Researcher: The target is a bacterial DinB-like domain-containing protein: MNAVDIILVNAKEIRRRSVKVWEAIPENKLHWKPDSEAMSALEMVRHVLESEYYYHLAIVNRGSLTEFHSPFENRPFRSVQDELAFADSYHQEFLNMIGGFSEEELTTIQIDRSDVGYVRSLGDMLMRIGYHESVHTGQLLQYLRSMDANRPRVWD

The starting antibody Fv is: VH: QVQLVQSGAEVKKPGSSVKVSCKSSGGSLNNYAISWVRQAPGQGLDWMGGIIPKYGLTAYAQKFQGRVTISADIFSNTAYMELNSLTSEDTAVYFCARSPRYLFWEGLDVWGQGTTVTVSS VL: QSALTQPPAVSGTPGQRVTISCSGSDSNYDFSLVNWYQQFPGTAPKLLIYSNKKRPSVVPDRFSGSKSGTSASLAISGLQSEDEAEYYCAAWDSRSRAYVFGGGTQLTVL

Co-folded model of the target and the binder:
């Protein structure tokens, strides 16, 4: 198993666990938020899905986008299943992009996001996307606790 | 087998513009990055810019920024390059070329036949 | 000026191994992956090597590429008269967000 395969397994496993948490959000709590400034639970699901697409394009661009027109914006918020169905093709394309890289590309290509304070190798950038999703999975587990909802196991 | 077929040769006056087309057969342009590369007589290859139609992303070499517009029509499977404010220094063969993935940094594995643009008064 | 520097000409005799260099000329660049193109007069360029050392299946294995730091090389072993052509290196420059070609190297087979 090479480094690309490891990154790909990591991305798939993070999503599998995130989906378990997302699907555990009670239907009557999809719009719950801990305070007026926070994202609701369903808004956070969309944020993760949309952020992956943004990072996909930033990798294609080798840096931050000067203009971003998200297909995720301004859609009605209905259900986790609706968000997953919409995002599925974008997620498959993201995984296909990862699988197309060589190990040499992971260490030699630079993604220039200096406008927001960093420049990272391709491999590091790909791992940061999984990190970002995992942070929000942790936040959503805390949301479920605050909702007094069942929290799925994510350590399997 | 993928082919890129370009529009025919053009003769232009200084100050005018030219629009060269690049039609893909055997594959959708939406799955590739499309670059435009020119070559003046006796000179090397000069990348002008490119487009990734799937994401609507464009990139332009600084030398051509403001004078070149690159676009694609997915329905006709055709990419376009328009160069404005022509001078005699724009006399060249203009090539379109694609990458095997929709990434700008990839090798250009399929090339069009080239379009000769001559700018003379 | 190109950020990638190639010698303007190299020559060899049939059966020899020749190399064509491609090096960065700007201390603040990082050209991570290099592609190589072959061009005959009056024709479009042809992709010869990509990602420093990978070869399309239609390209003979006597063409090889390598890279060490900011310097890349195209090697042609078992030189043949049909190898007489112009050769270009190229790379994506993330800082300028542009694909950059070297100035080209004319290979003459004596």
């Amino acid at each position: 198993m090479n480094a690309v395969d490891i990154i790909l397994v990591n991305a798939k496993e993070i999503r599998r666990r995130s989906v378990k948490v997302w699907e555990a959000i009670p239907e009557n709590k999809l719009h719950w938020k801990p305070d007026s400034e926070a994202m609701s639970a369903l808004e956070m699901v969309r944020h993760v899905l949309e952020s992956e697409y943004y990072y996909h394009l930033a990798i294609v661009n080798r840096g931050s986008l000067t203009e971003f027109h998200s297909p995720f914006e301004n859609r009605p918020f209905r259900s986790v299943q609706d968000e997953l169905a919409f995002a599925d093709s974008y997620h498959q394309e993201f995984l296909n992009m990862i699988g197309g890289f060589s190990e040499e590309e992971l260490t030699t290509i630079q993604i220039d996001r200096s406008d927001v304070g960093y420049v990272r190798s391709l491999g590091d950038m790909l791992m940061r996307i999984g990190y970002h999703e995992s942070v929000h999975t942790g936040q959503l587990l805390q949301y479920l606790r605050s909702m007094d909802a069942n929290r799925p196991r994510v350590w399997d | 087998q993928v082919q890129l077929v370009q529009s025919g040769a053009e003769v232009k006056k200084p100050g005018s513009s030219v629009k060269v087309s690049c039609k893909s057969s055997g594959g959708s342009l939406n799955n590739y990055a499309i670059s435009w590369v020119r070559q003046a007589p006796g000179q090397g290859l000069d990348w002008m810019g490119g487009i990734i139609p799937k994401y609507g992303l464009t990139a332009y070499a600084q030398k051509f920024q403001g004078r070149v517009t690159i676009s694609a029509d997915i329905f006709s499977n055709t990419a376009y390059m328009e160069l404005n404010s022509l001078t005699s220094e724009d006399t060249a063969v203009y090539f379109c070329a694609r990458s095997p993935r929709y990434l700008f940094w990839e090798g250009l594995d399929v090339w069009g036949q080239g379009t000769t643009v001559t700018v003379s008064s | 000026q190109s950020a990638l520097t190639q010698p303007p000409a190299v020559s060899g005799t049939p059966g020899q191994r020749v190399t064509i260099s491609c090096s960065g000329s700007d201390s603040n660049y990082d050209f991570s992956l290099v592609n190589w193109y072959q061009q005959f007069p009056g024709t479009a360029p042809k992709l010869l090597i990509y990602s420093n050392k990978k070869r399309p299946s239609v390209v003979p294995d006597r063409f090889s590429g390598s890279k060490s730091g900011t310097s890349a090389s195209l090697a042609i072993s078992g030189l043949q008269s049909e190898d007489e052509a112009e050769y270009y290196c190229a790379a994506w420059d993330s800082r300028s967000r542009a694909y950059v070609f070297g100035g080209g190297t004319q290979l003459t087979v004596l």

Modeller: All structures and outcomes here are computed predictions, with no experimental check.

Researcher: Numbering each chain sequentially, with H: for heavy, L: for light and no prefix for the target, would arginine in place of H:Tyr102 give better or worse binding?

Modeller: Far better, the predictions say, making this the current lead. In CDR-H3, tyrosine rests against Val60, whereas arginine forms a salt bridge with Glu93. That charge pairing probably outweighs the loss of L:Ser32's hydrogen bond to the Thr108 backbone.

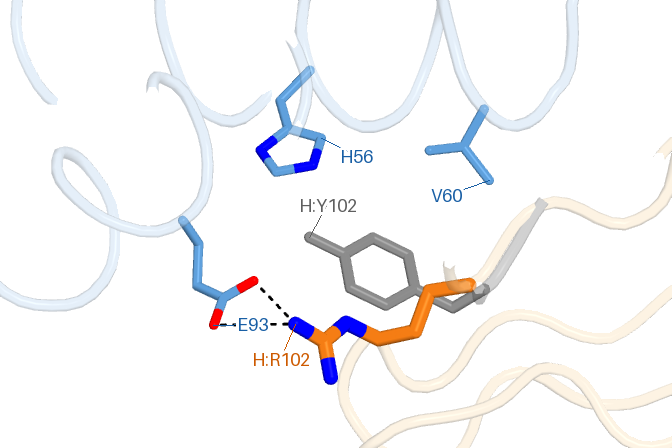
Arginine (orange) in place of H:Tyr102 (gray), with target His56, Val60 and Glu93 (blue). Each close-up shows one of several predicted models, with close polar atoms joined by dashes; the text counts only contacts that most of the models share.

Researcher: Is aspartate in place of L:Ser32 predicted to strengthen or weaken binding?

Modeller: It is predicted to strengthen it, and is carried forward. The CDR-L1 serine only grazes Thr108. Aspartate forms a salt bridge with Arg62, lies against Thr108 and Ile109, and hydrogen-bonds to the Gln110 backbone. An acid seems to suit the nearby positive charge.

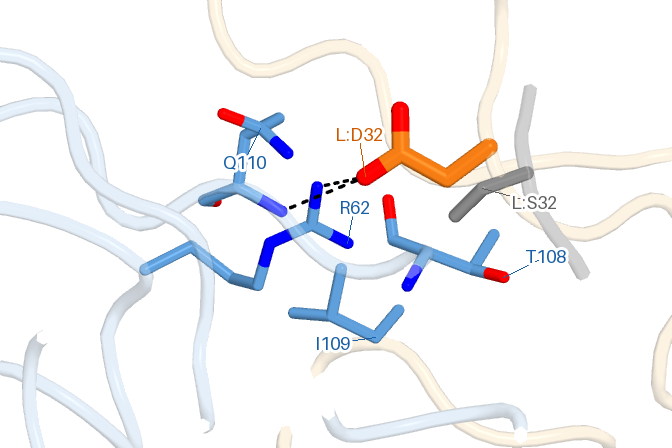
Aspartate in place of L:Ser32, with target Arg62, Thr108, Ile109 and Gln110.

Researcher: Does glutamate in place of L:Asp32, with threonine in place of L:Trp92, make the binder less effective?

Modeller: No, it is predicted to be more effective, and becomes the current lead. Glutamate keeps aspartate's contacts, while threonine in CDR-L3 largely gives up tryptophan's contact with Arg62. Elsewhere, H:Lys54 gains a salt bridge with Glu93, and H:Leu103 shifts from Val60 to Phe101. This trial alone cannot apportion the credit.

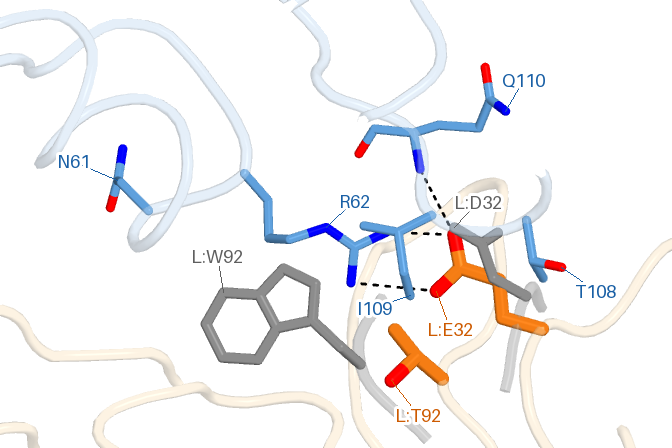
Glutamate in place of L:Asp32 and threonine in place of L:Trp92, with target Arg62, Thr108 and Gln110.

Researcher: Is tryptophan back in place of L:Thr92 deleterious?

Modeller: Yes, predicted binding drops, so threonine stays. Tryptophan regains Arg62, but H:Lys54 loses its salt bridge and H:Leu103 returns to Val60. Threonine may let the heavy chain settle more favorably.

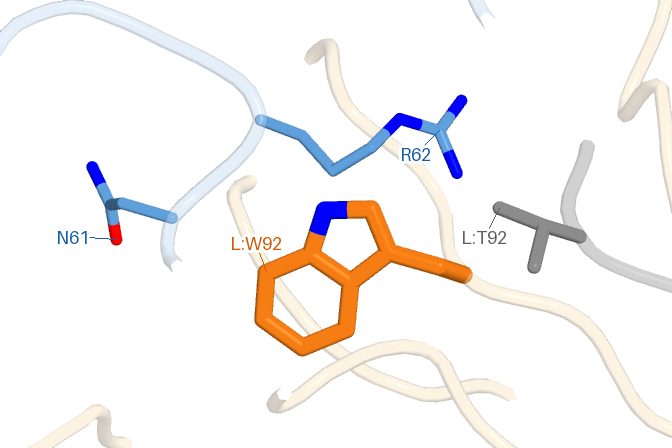
Tryptophan in place of L:Thr92, with target Asn61 and Arg62.

Researcher: Would phenylalanine in place of H:Leu103, with tryptophan in place of H:Phe104, leave binding unaffected?

Modeller: No, it is expected to drop. Phenylalanine keeps leucine's Phe101 contact and adds Val60 and Met97, while H:104 remains peripheral. These CDR-H3 contacts do not explain the decline.

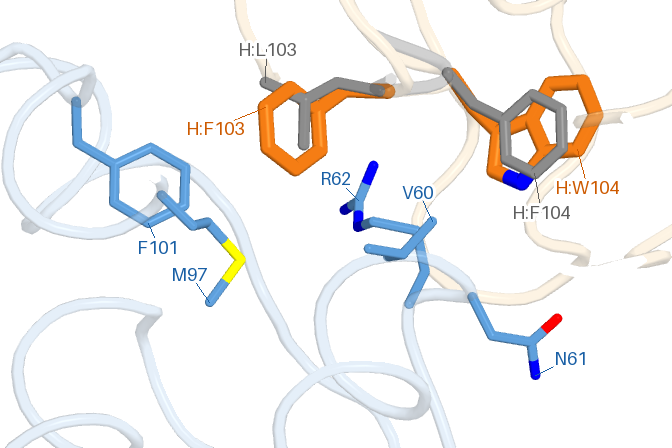
Phenylalanine in place of H:Leu103 and tryptophan in place of H:Phe104, with target Val60, Met97 and Phe101.

Researcher: True or false: asparagine in place of H:Phe104, with proline in place of L:Thr92, weakens binding.

Modeller: True, modelled binding is far weaker. Asparagine skims Val60 as phenylalanine does, and proline makes fuller contact with Arg62. However, H:Trp105 loses its hydrogen bond to Glu105, and H:Glu106 approaches that same acid. Repulsion may contribute, though neither edit can be singled out.

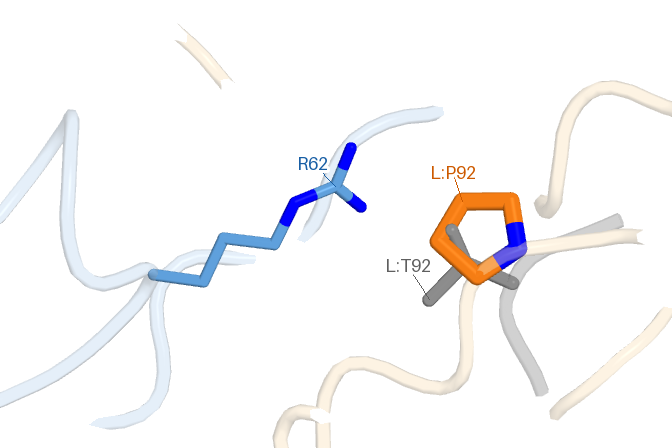
Proline in place of L:Thr92, with target Arg62.

Researcher: Would a variant with aspartate in place of H:Trp105 bind better or worse than the current lead?

Modeller: Far worse, by prediction. This CDR-H3 tryptophan nestles against Arg62, Phe101 and Ile109 and hydrogen-bonds to Glu105. Aspartate offers only a salt bridge with Arg62, which apparently cannot replace the ring's broad, largely nonpolar contact.

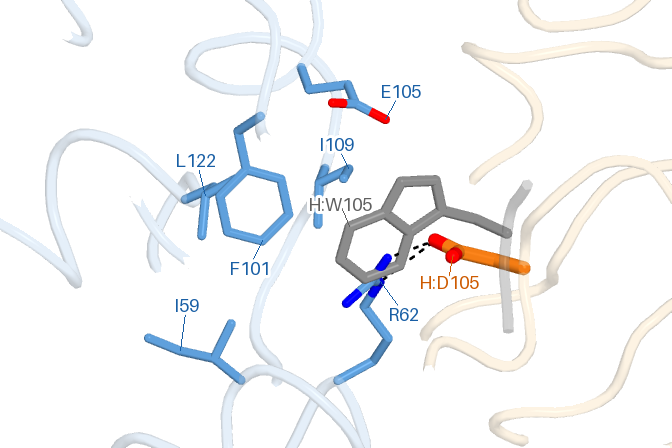
Aspartate in place of H:Trp105, with target Arg62, Phe101, Glu105 and Ile109.

Researcher: Should histidine in place of L:Arg97 strengthen or weaken binding?

Modeller: Neither; predicted binding stays about the same, and arginine remains. Both residues lean on Arg62 from CDR-L3, and histidine's added hydrogen bond to its backbone brings no evident benefit.

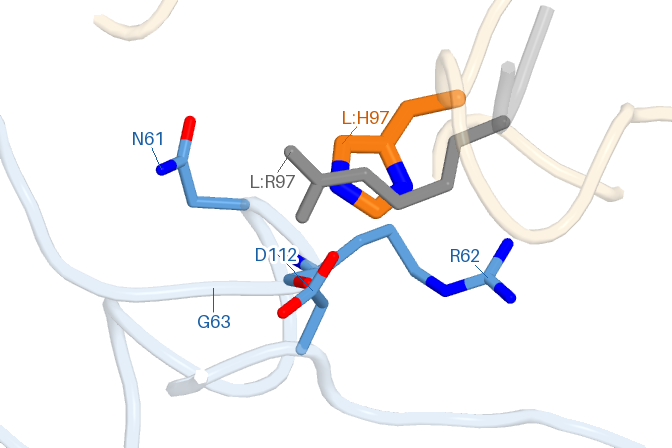
Histidine in place of L:Arg97, with target Arg62 and Asp112.

Researcher: Does histidine in place of H:Trp105, with tyrosine in place of L:Leu33, render the binder less effective?

Modeller: Yes, far less effective in the predictions. Histidine holds none of tryptophan's contacts steadily. Tyrosine in CDR-L1 retains leucine's contacts with Glu104 and Glu105 but loses Thr108. Removing tryptophan is a plausible cause, although the edits are not separated.

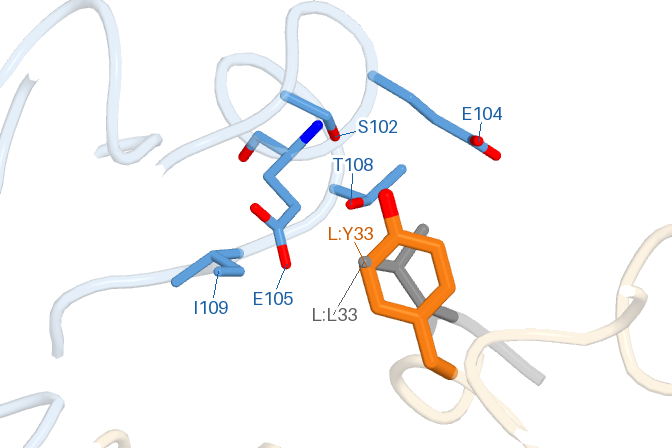
Tyrosine in place of L:Leu33, with target Glu104, Glu105 and Thr108.

Researcher: Is tyrosine in place of L:Arg97 deleterious?

Modeller: Yes, computed binding weakens. Tyrosine keeps the Arg62 contact and adds a hydrogen bond to Asp112, but H:Trp105 trades its Glu105 hydrogen bond for backbone partners, and H:Leu57 leaves Val60. The local gain may cost a better fit elsewhere.

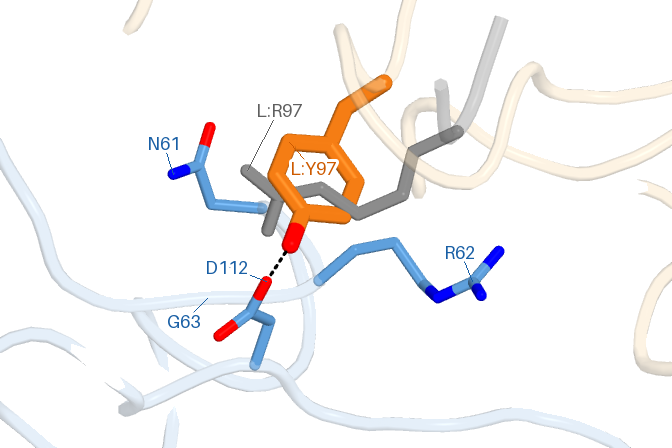
Tyrosine in place of L:Arg97, with target Arg62 and Asp112.

Researcher: Is it true that leucine in place of H:Tyr55 leaves binding unaffected?

Modeller: Yes, essentially, according to the predictions, so tyrosine stays. From CDR-H2, tyrosine hydrogen-bonds to His56 and Glu93 and covers Leu57 and Val60 on a target helix. Leucine keeps just the Leu57 and Val60 contacts, suggesting those hydrogen bonds are dispensable.

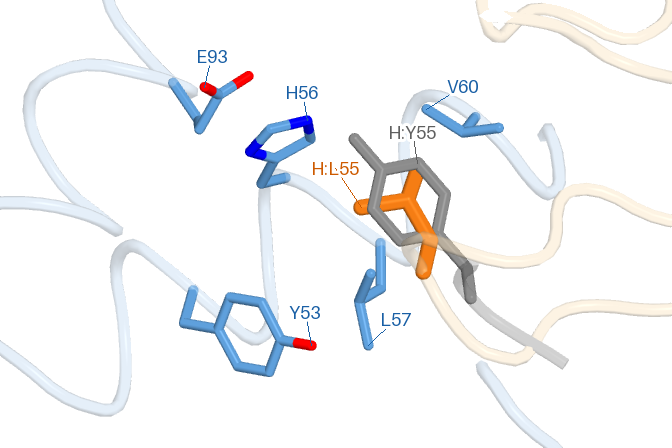
Leucine in place of H:Tyr55, with target His56, Leu57, Val60 and Glu93.

Researcher: True or false: valine in place of H:Trp105 makes a weaker binder.

Modeller: True, it is predicted to be weaker. Valine only brushes Arg62 and loses Phe101, Glu105 and Ile109. It seems too small to substitute, even with a new salt bridge between L:Lys67 and Glu104.

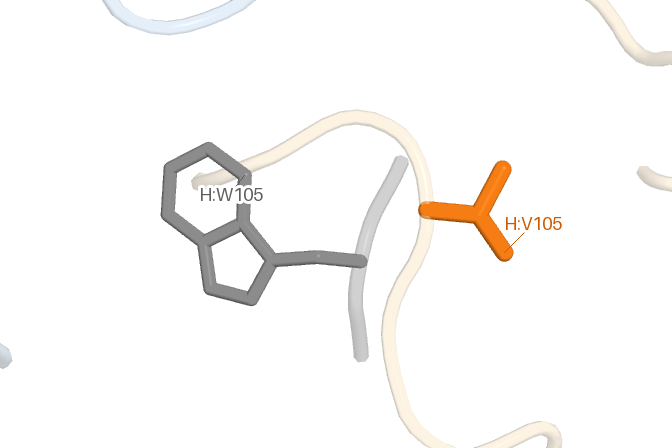
Valine in place of H:Trp105, with the old binder laid onto the new pose and no target residue close enough to draw.

Researcher: Would isoleucine in place of H:Tyr55 give better or worse binding?

Modeller: Far worse, as modelled. Of tyrosine's partners, isoleucine retains only target Leu57. Leucine also lacks the hydrogen bonds yet is tolerated, so the likelier problem is shape: isoleucine branches closer to the backbone and misses Val60.

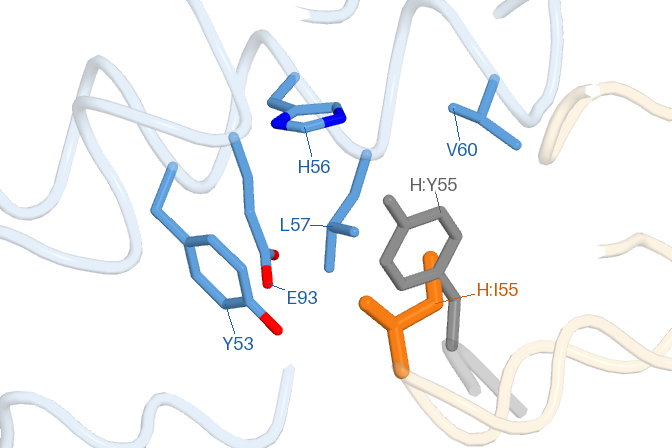
Isoleucine in place of H:Tyr55, with target His56, Leu57, Val60 and Glu93.

Researcher: Is isoleucine in place of H:Arg102 expected to strengthen or weaken binding?

Modeller: It is expected to weaken it. The Glu93 salt bridge gives way to a glancing contact with Val60, and H:Trp105 loses Phe101, Glu105 and Ile109. As with tyrosine here, the comparison suggests that a positive charge reaching Glu93 helps.

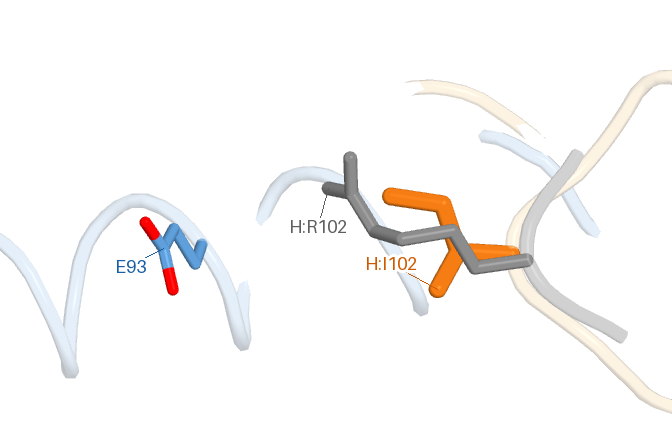
Isoleucine in place of H:Arg102, with target Glu93.

Researcher: Does glycine in place of both L:Leu33 and L:Ala98 make the binder less effective?

Modeller: Yes, predicted binding falls sharply. Leucine's contacts with Glu104, Glu105 and Thr108 vanish, and H:Trp105 loses Phe101 and Glu105. L:98 has no stable target contact before or after, but glycine could loosen either loop, so both edits may matter.

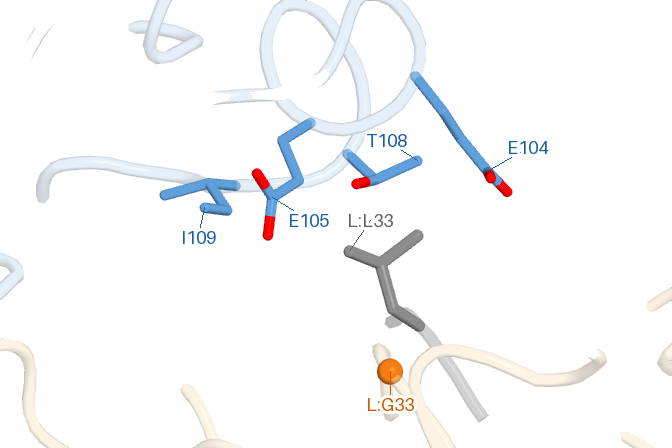
Glycine in place of L:Leu33, with target Glu104, Glu105 and Thr108.

Researcher: Is isoleucine in place of H:Leu57 deleterious?

Modeller: No, it is predicted to be neutral, and is not adopted. Both side chains meet Val60 from CDR-H2. Isoleucine also reaches target Leu57 and Asn61, without apparent gain.

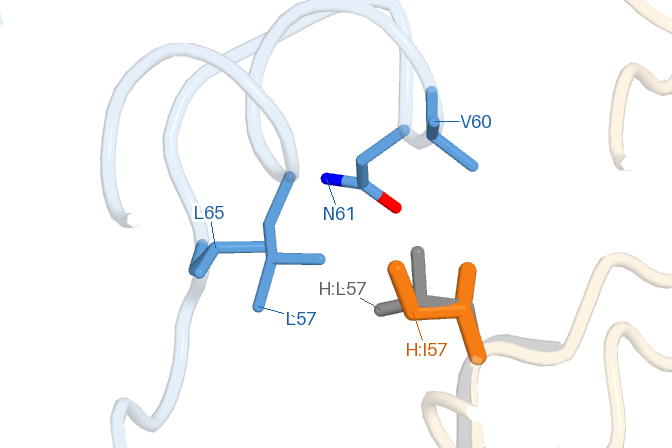
Isoleucine in place of H:Leu57, with target Leu57, Val60 and Asn61.

Researcher: Would glutamine in place of H:Arg101 leave binding unaffected?

Modeller: No, modelled binding drops steeply. This CDR-H3 arginine forms a salt bridge with Glu105 and hydrogen-bonds to the Gly100 backbone. Glutamine scarcely reaches Gly100, and H:Glu106 ends up near Glu105. Arginine probably both anchors the loop and offsets the neighboring negative charges.

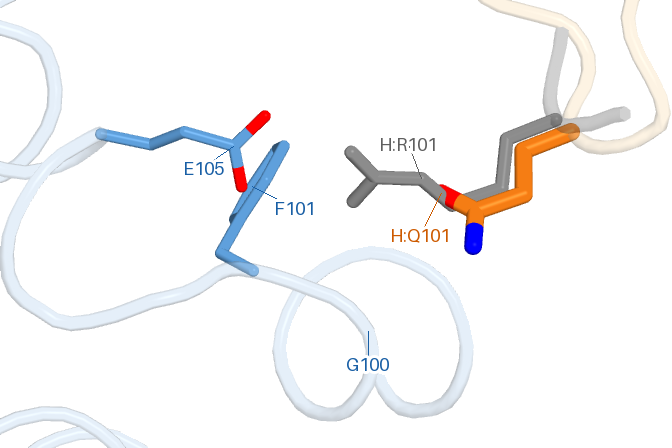
Glutamine in place of H:Arg101, with target Gly100, Phe101 and Glu105.

Researcher: Which design is best overall?

Modeller: The one from the third trial, with arginine in place of H:Tyr102, glutamate in place of L:Ser32 and threonine in place of L:Trp92. It is predicted to bind far better than the start, with a confidently modelled interface.

Its sequence is: VH: QVQLVQSGAEVKKPGSSVKVSCKSSGGSLNNYAISWVRQAPGQGLDWMGGIIPKYGLTAYAQKFQGRVTISADIFSNTAYMELNSLTSEDTAVYFCARSPRRLFWEGLDVWGQGTTVTVSS VL: QSALTQPPAVSGTPGQRVTISCSGSDSNYDFELVNWYQQFPGTAPKLLIYSNKKRPSVVPDRFSGSKSGTSASLAISGLQSEDEAEYYCAATDSRSRAYVFGGGTQLTVL

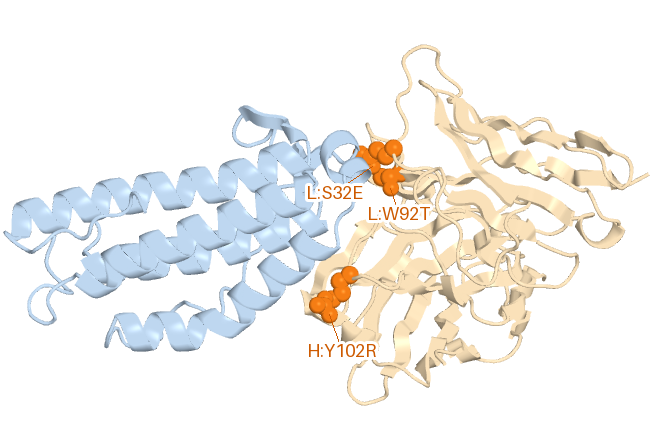
The final complex, with the target pale blue, the binder pale orange and side chains that differ from the start as orange spheres.

Researcher: What does this target want from a binder?

Modeller: The predictions favor complementary charges around a nonpolar center: arginines at H:101 and H:102 for Glu105 and Glu93, an acid at L:32 for Arg62, and tryptophan at H:105 spanning Arg62, Phe101 and Ile109. They favor tyrosine or leucine at H:55 against target Leu57 and Val60, and threonine over tryptophan at L:92. Leucine at L:33 looks worth keeping, though it changes only in paired edits. H:57 accepts leucine or isoleucine, and L:97 arginine or histidine.

They disfavor shrinking H:Trp105, removing the charge at H:101 or H:102, isoleucine at H:55, tyrosine at L:97, and enlarging H:103 and H:104 together. Extra contacts alone do not reliably improve predicted binding.